Scientist: The target is a coil containing protein from unclassified Zobellviridae, possibly just one domain of it: MSISKSKIQKLVVVKRDLTRLEATKAALGVNKSYNRDKDIHLISEALIAAINERKELYWKLCEEVYNA

The starting design is an antibody Fv, numbered sequentially along each chain: VH: EVQLQQSGAELVRPGALVKLSCKASGFTVTDYPIHWVKQRPEQGLEWIGWIHTGHGIRIYDPRFRGKASITADTSSNTAYLQLSSLTSEDAAVYYCATTSEFSPDPMAYWGQGTTLTVSA VL: DIQMTQSPSSLFASLGGKVTITCKASQDIYILLAWFQHKPGKGPRLLIHYASTLQPGIPSRFSGSGSGRDYSFSISNLEPEDIATYYCLQDIITYTFGGGTKLEIK

The predicted pose of the binder on its target:
Amino acid sequence: MSISKSKIQKLVVVKRDLTRLEATKAALGVNKSYNRDKDIHLISEALIAAINERKELYWKLCEEVYNA
Amino acid sequence: EVQLQQSGAELVRPGALVKLSCKASGFTVTDYPIHWVKQRPEQGLEWIGWIHTGHGIRIYDPRFRGKASITADTSSNTAYLQLSSLTSEDAAVYYCATTSEFSPDPMAYWGQGTTLTVSA
Amino acid sequence: DIQMTQSPSSLFASLGGKVTITCKASQDIYILLAWFQHKPGKGPRLLIHYASTLQPGIPSRFSGSGSGRDYSFSISNLEPEDIATYYCLQDIITYTFGGGTKLEIK
């Protein structure tokens, strides 16, 4: 039932990464002139993919804690 | 926007069982975790647990295992807190809460609370 | 389990003044800590998440800092509306509130 230190550290890294990535996404969305820039568009797609990857990992870690 | 509407005050007897409700609007209960929090004046706020029905997850504080059961009904968009074997220690205000924009964010939105009184 | 020790339990301050509240965790919580304001008859209000990030609409006179096990919360330029009980919360996966700090202004 106790949560291992390794699992806590993984959860922390994922939560920290998500917070930073979501803040960056919000900053890009506030500046609409950059939505037409090819480089900003590519960065936005990579950013969304990175966020989704971390969300998926976060829920997997939570399921592991729940099932333990 | 996001709102959590809790059921009304309850007066129950020791040893009984009670089920408190938390109706969500502005989001679907399957998409975000719903937390339950107990508040007593001398003990402050105590986290009970959270449920995420979309991922099939329930996490409880160990002190509330066997006392509390958190469920949700997607058809009514409502979360529930069931408390069993009630004692005077269970008399409290109970809040439900949810996150803001992304899980696993802190509890950004709160219901108005439900007062539970346990009379001898 | 992660324990949160919040100090002080009560606090008196003057309008326009500054107060500081601390929370200490039993282990590293990696800045996954939030601060809440709670007034009687209402649900708690999230002020700060991730130790130092203000929620939208929260005045900049509220601030937070810290790392590791040690975290601080401050209110500057105190106003009458700041009379409340304040709580820290660690929010990794199981959640733990501090014991609370009742702020009174005189």

How does it sit?

Colleague: All structures and binding effects here are computed, not measured. The antibody lies across helices of the target. Heavy-chain P33, W50, H52, H55 and I57 gather around target W59, while I57 and I59 reach target Y66. The light-chain loops cover the target from I8 to T19, and the backbones of light-chain D91 and I92 hydrogen-bond to target K15.

Scientist: The first step makes two light-chain replacements, Y to L at position 30 and D to Q at position 91. Y30 rests on target V12, and D91 has that backbone bond. What happens?

Colleague: Predicted affinity decreases, and the variant has no reliable pose. Neither replacement can be blamed individually, so the starting design remains the template, the best so far on which each step builds.

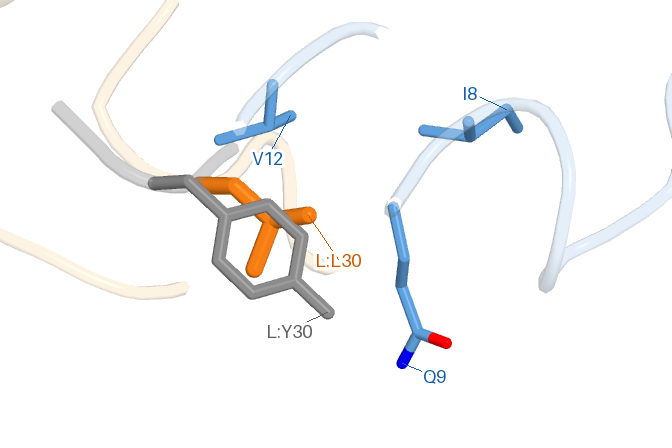
Light-chain Y to L at position 30 near target I8, Q9 and V12, with the old side chain gray, the new one orange and target residues blue. Each close-up shows one of several predicted models, with close polar atoms joined by dashes; some don't hold up in repeat predictions, and the text doesn't count them.

Scientist: What about heavy-chain F to H at position 102, with light-chain Y to I at position 30? F102 only grazes target E22 and K55, while Y30 covers V12.

Colleague: Again predicted affinity decreases, with the placement uncertain. Both steps remove Y30, which hints that its broad ring is useful, but neither changes it alone.

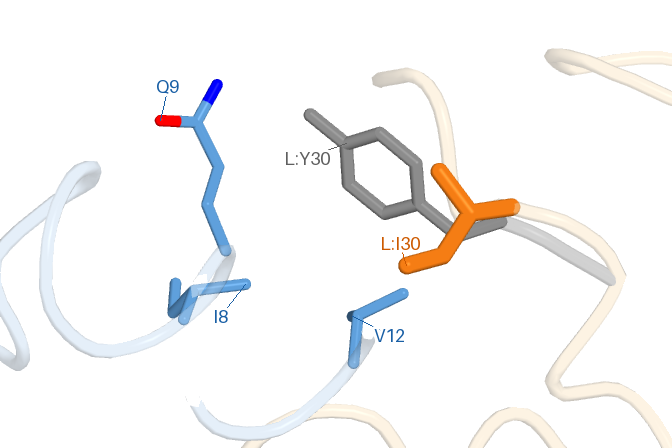
Light-chain Y to I at position 30, overlaid on the earlier pose beside target I8, Q9 and V12.

Scientist: Next come heavy-chain H to R at position 55 and light-chain I to D at position 92. H55 leans on target W59; I92 touches target I8 and L11 and bonds to K15.

Colleague: The pair decreases predicted affinity and leaves no dependable pose. A carboxylate among nonpolar side chains could be costly, though the arginine may contribute too.

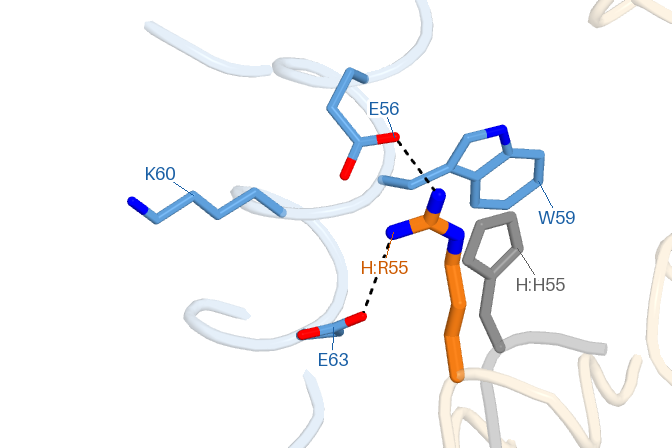
Heavy-chain H to R at position 55, with target E56, W59, K60 and E63.

Scientist: Now take light-chain L to V at position 32 and T to I at position 94. L32 contacts target V12 and K15, and T94 brushes target I3.

Colleague: Predicted affinity increases, making this the template. V32 keeps target V12 but loses K15, and I94 settles against target I3. The added nonpolar contact may help, although the two effects cannot be separated.

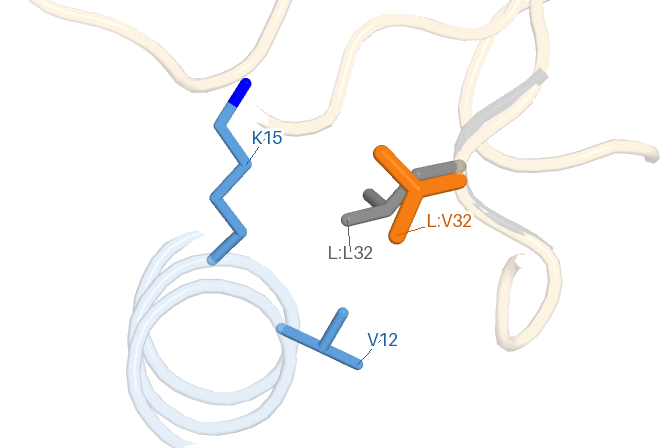
Light-chain L to V at position 32, beside target V12 and K15.

Scientist: Suppose we combine heavy-chain G to K at position 56 with light-chain V to P at position 32, Y to L at position 50 and I to T at position 92. In that order, the old residues skim target Y66, touch V12, cover R16 and T19, and meet I8, L11, V12 and K15.

Colleague: There is a large decrease in predicted affinity, and no trustworthy pose. Several packing residues change together, and proline restricts the backbone, so the cause could lie in several places.

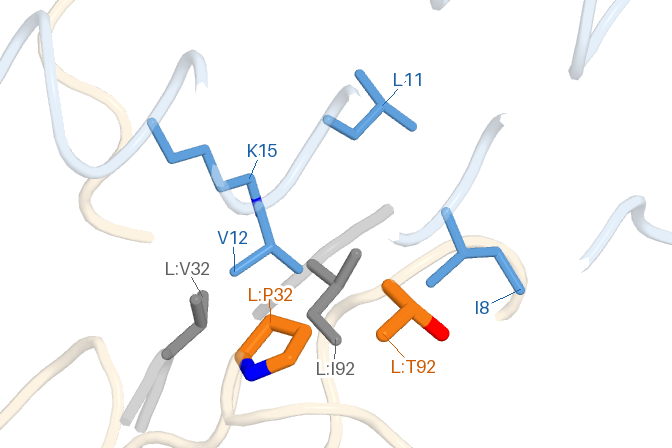
Light-chain I to T at position 92 and V to P at position 32, with target I8, L11, V12 and K15.

Scientist: And heavy-chain H to F at position 55 alone? In the template, H55 both packs against target W59 and hydrogen-bonds to it.

Colleague: Predicted affinity decreases. F55 touches target E56 and W59 but cannot form the hydrogen bond, and heavy-chain I57 loses target C62 and Y66. Despite new contacts elsewhere, this suggests the site prefers a ring with polar atoms.

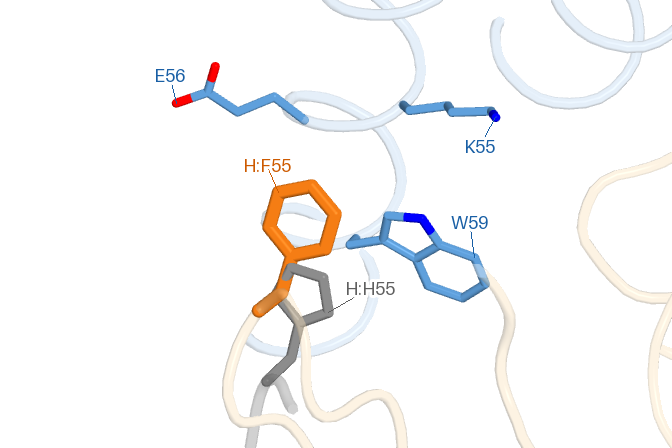
Heavy-chain H to F at position 55, near target K55, E56 and W59.

Scientist: How about light-chain I to L at position 92? The isoleucine spans target I8, L11 and V12, with its backbone bonded to K15.

Colleague: Even this isomer decreases predicted affinity. L92 retains only target I8, and heavy-chain H55 loses its bond to target W59. Isoleucine branches nearer the backbone, and that shape probably fits the patch better.

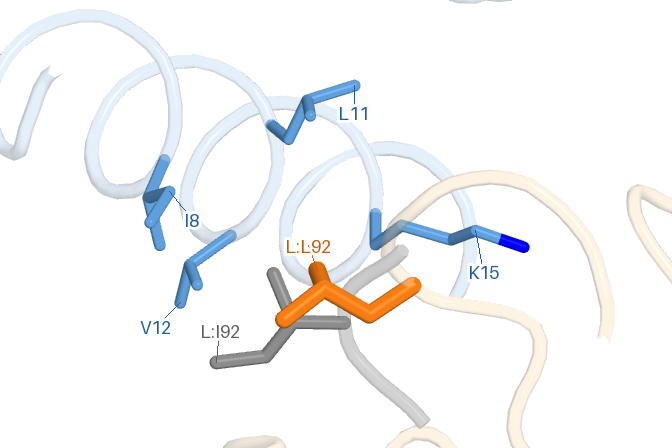
Light-chain I to L at position 92, against target I8, L11, V12 and K15.

Scientist: The next step has heavy-chain G to D at position 56, I to V at position 59 and P to T at position 104, plus light-chain Y to S at position 30. On the target, G56 skims Y66, I59 touches V65 and Y66, and P104 meets L18 and T19. Y30 covers I8 and V12 and bonds to Q9.

Colleague: Predicted affinity decreases sharply. D56 gains a backbone bond to target N67, but V59 keeps only Y66, T104 keeps only L18, and S30 hardly reaches the target. Thinner packing across the interface is a plausible cause.

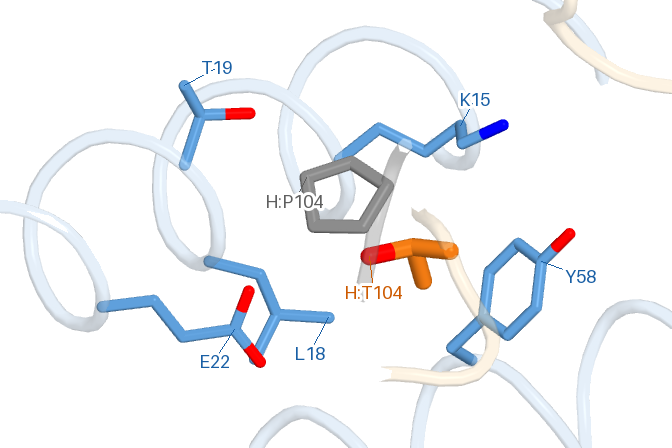
Heavy-chain P to T at position 104, with target K15, L18, T19, E22 and Y58.

Scientist: What of light-chain D to F at position 91 with Y to K at position 95? D91 bonds to target K15 through its backbone, and Y95 just brushes that lysine.

Colleague: Together they decrease predicted affinity. F91 preserves the backbone bond, while K95 brings a positive charge close to target K15. Repulsion may matter here, but this step alone cannot establish it.

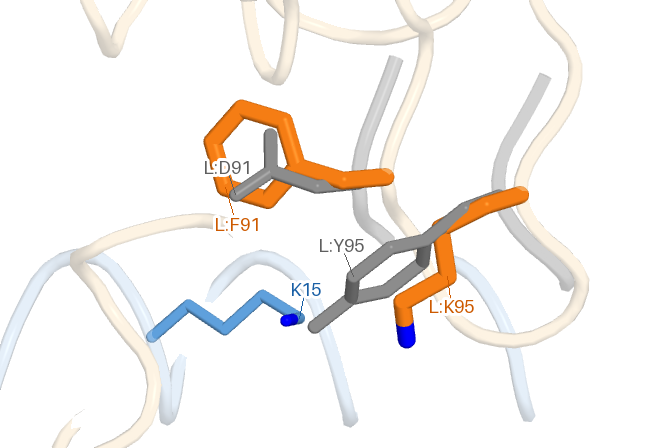
Light-chain D to F at position 91 and Y to K at position 95, around target K15.

Scientist: Then heavy-chain I to V at position 57, with light-chain Y to H at position 95? I57 lies on target C62, E63 and Y66; Y95 is at the edge of K15.

Colleague: The result is a decrease in predicted affinity. The shorter V57 no longer reaches target Y66, and H95 makes no lasting target contact. Either change could be responsible.

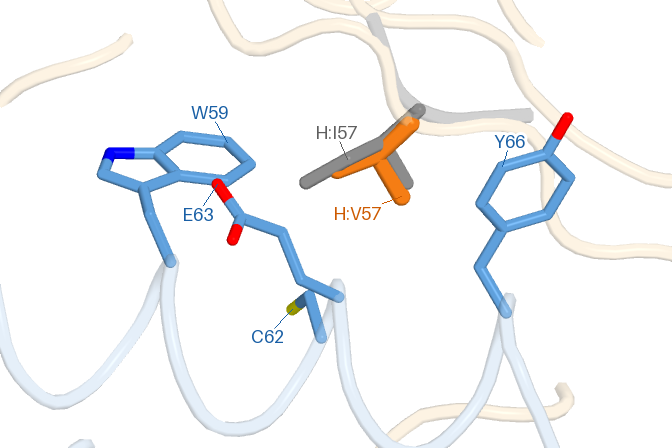
Heavy-chain I to V at position 57, with target W59, C62, E63 and Y66.

Scientist: Consider heavy-chain I to K at position 57 and R to D at position 58. I57 has those same contacts, and R58 grazes target Y66.

Colleague: Predicted affinity decreases. K57 touches target W59 and forms a salt bridge with E63, but gives up C62 and Y66, while D58 stays clear of the target. An exposed ion pair may not repay the lost packing.

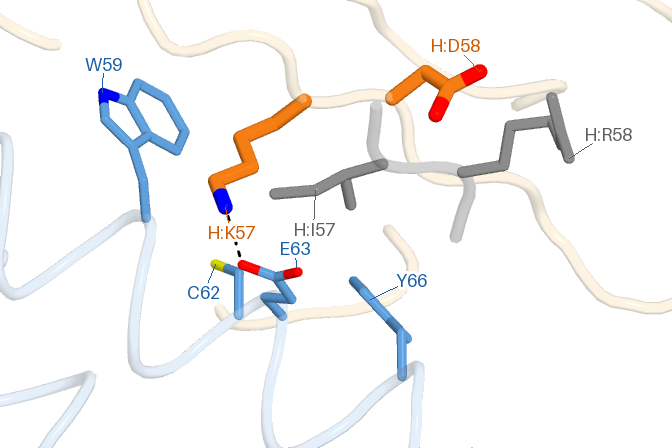
Heavy-chain I to K at position 57 and R to D at position 58, near target W59, C62, E63 and Y66.

Scientist: What does light-chain D to F at position 91 do by itself, given D91's backbone bond to target K15?

Colleague: It increases predicted affinity and becomes the template. The bond survives, since it needs no particular side chain, and light-chain I31 now meets target R16. The ring may help seat the neighboring loops. This also implicates K95 in the earlier paired step.

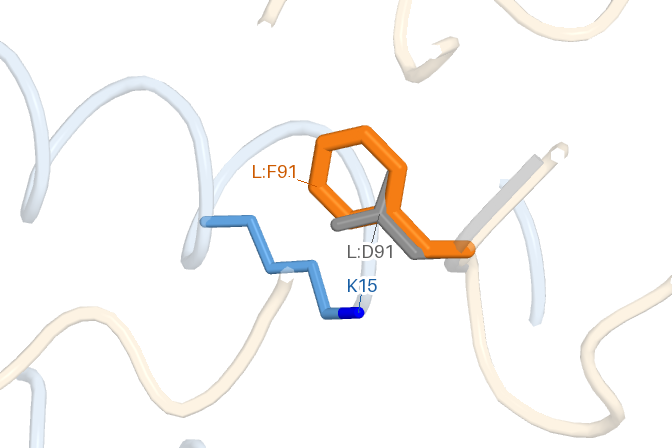
Light-chain D to F at position 91, beside target K15.

Scientist: And light-chain Y to H at position 95 by itself? Y95 still has only a glancing contact with target K15.

Colleague: Predicted affinity decreases steeply. H95 makes no steady contact, and other links vanish: heavy-chain R58 to target Y66, light-chain I31 to target R16, and light-chain Y50's bond to target T19. Position 95 may influence loop arrangement, since its own contact hardly explains the loss.

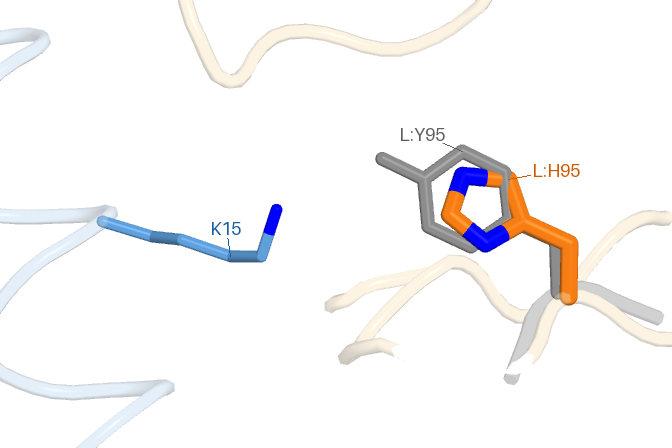
Light-chain Y to H at position 95, near target K15.

Scientist: Now heavy-chain R to K at position 58 and F to R at position 102 join light-chain Y to N at position 30 and V to D at position 32. On the target, R58 bonds to Y66, F102 skims E22, Y30 bonds to Q9, and both Y30 and V32 touch V12.

Colleague: Predicted affinity decreases, and the pose shifts. D32 forms a salt bridge with target K15 and bonds to T19, while N30 bonds to target R20. Both leave V12, however, and K58 loses the Y66 bond. The new polar contacts apparently fail to compensate.

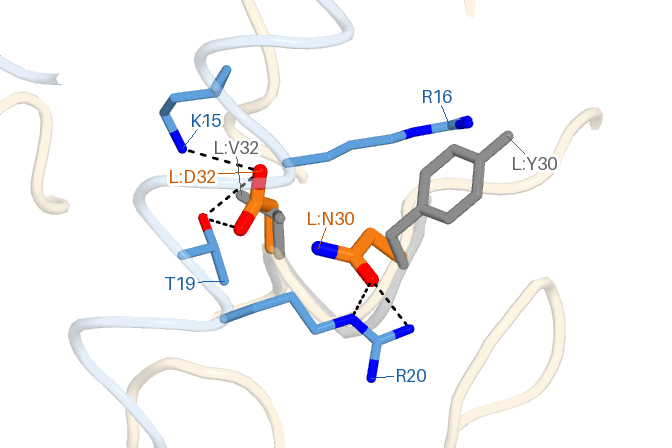
Light-chain Y to N at position 30 and V to D at position 32, with the old binder overlaid on the new pose by target K15, R16, T19 and R20.

Scientist: What about light-chain I to W at position 92, where isoleucine contacts target I8, L11, V12 and K15?

Colleague: A large decrease in predicted affinity follows, with no credible pose. Tryptophan is probably too bulky for a spot where even leucine fits less well.

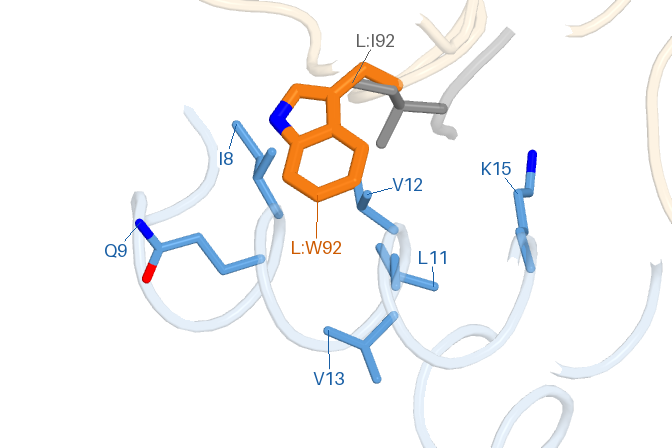
Light-chain I to W at position 92, overlaid on the earlier pose among target I8, Q9, L11, V12, V13 and K15.

Scientist: Take heavy-chain F to N at position 102 and light-chain Y to Q at position 50. F102 grazes target E22; Y50 covers target R16 and T19 and bonds to T19.

Colleague: These decrease predicted affinity. N102 remains marginal, while Q50 only brushes target K15 and T19. Losing the tyrosine's packing and hydrogen bond seems the likelier cause, though it is not isolated.

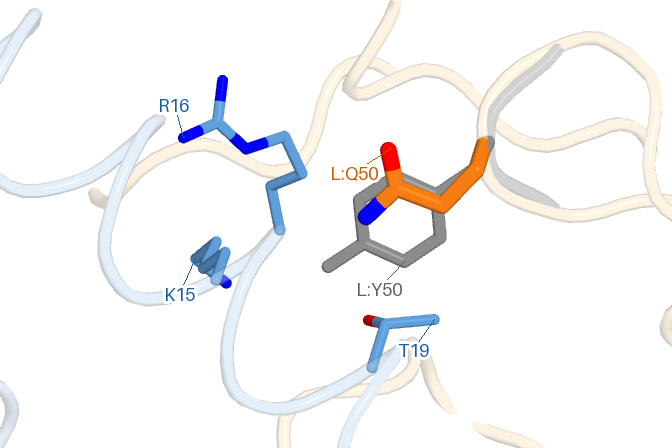
Light-chain Y to Q at position 50, with target K15, R16 and T19.

Scientist: Next are heavy-chain S to T at position 103 and P to L at position 106, with light-chain I to L at position 93 and Y to K at position 95. S103 skims target T19, P106 has no steady contact, I93 touches target L11, C62 and V65, and Y95 brushes K15.

Colleague: Predicted affinity increases, giving a new template. L93 trades target L11 for Y66, and heavy-chain Y60 and R65 gain hydrogen bonds to that tyrosine, which may explain the gain. T103 and L106 add little direct contact. K95 again sits near target K15, so that like charge is tolerated in this combination.

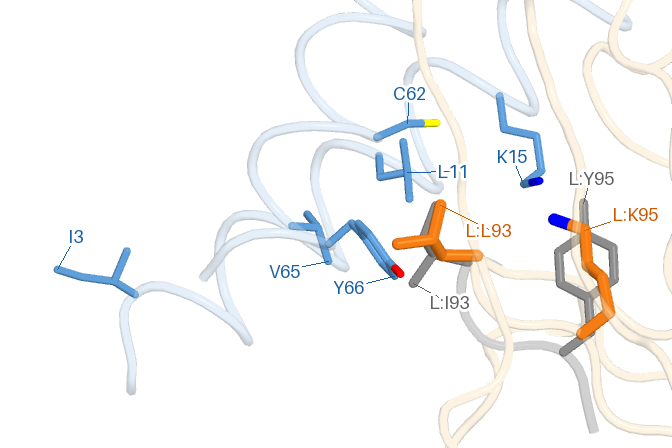
Light-chain I to L at position 93 and Y to K at position 95, with target I3, L11, K15, C62, V65 and Y66.

Scientist: What if we make light-chain L to I at position 93, reversing only that replacement? L93 lies against target C62, V65 and Y66.

Colleague: Predicted affinity decreases markedly. I93 regains target L11 and keeps V65, but loses C62 and Y66; heavy-chain W50 also loses target C62. In this background, leucine's shape seems important for reaching that helix.

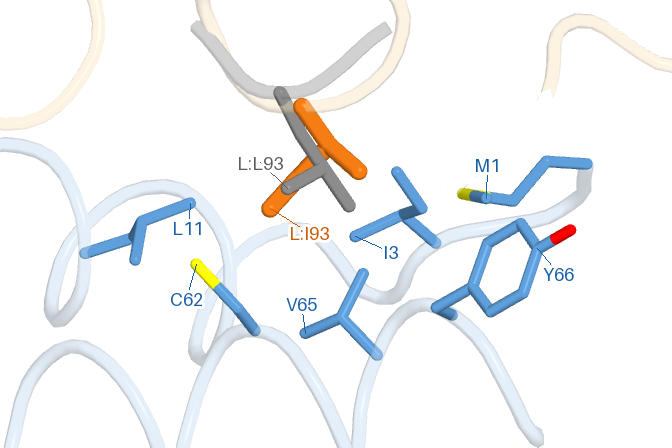
Light-chain L to I at position 93, with target M1, I3, L11, C62, V65 and Y66.

Scientist: Which design comes out best overall?

Colleague: The template carrying heavy-chain T103 and L106 with light-chain V32, F91, L93, I94 and K95. Its predicted affinity is far above the starting design's, and its modelled interface is moderately confident. Its sequence is: VH: EVQLQQSGAELVRPGALVKLSCKASGFTVTDYPIHWVKQRPEQGLEWIGWIHTGHGIRIYDPRFRGKASITADTSSNTAYLQLSSLTSEDAAVYYCATTSEFTPDLMAYWGQGTTLTVSA VL: DIQMTQSPSSLFASLGGKVTITCKASQDIYIVLAWFQHKPGKGPRLLIHYASTLQPGIPSRFSGSGSGRDYSFSISNLEPEDIATYYCLQFILIKTFGGGTKLEIK

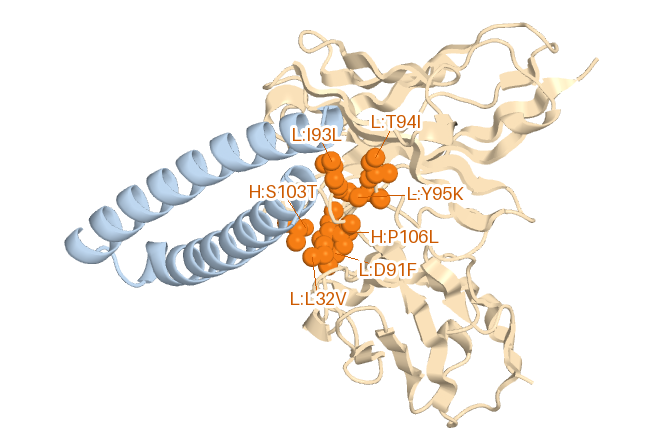
The whole final complex, with the target pale blue, the binder pale orange and side chains that differ from the start as orange spheres.

Scientist: So what does this target want from a binder?

Colleague: The predictions favor closely fitted packing on both helices. Target W59 is enclosed by heavy-chain P33, W50, H52, H55, I57 and P104, with histidine preferred over phenylalanine at 55. Target Y66 takes packing from light-chain L93 and heavy-chain I59, plus hydrogen bonds from heavy-chain Y60 and R65. Target K15 is held by the backbones of light-chain F91 and I92 and a salt bridge from heavy-chain D105.

On the light chain, they favor phenylalanine at 91, isoleucine at 92 and leucine at 93. Less directly, they support valine at 32 and tyrosines at 30 and 50, which both pack and hydrogen-bond. They disfavor tryptophan at 92, histidine at 95, and combinations that trade nonpolar packing for salt bridges, while lysine at 95 depends on the replacements that accompany it.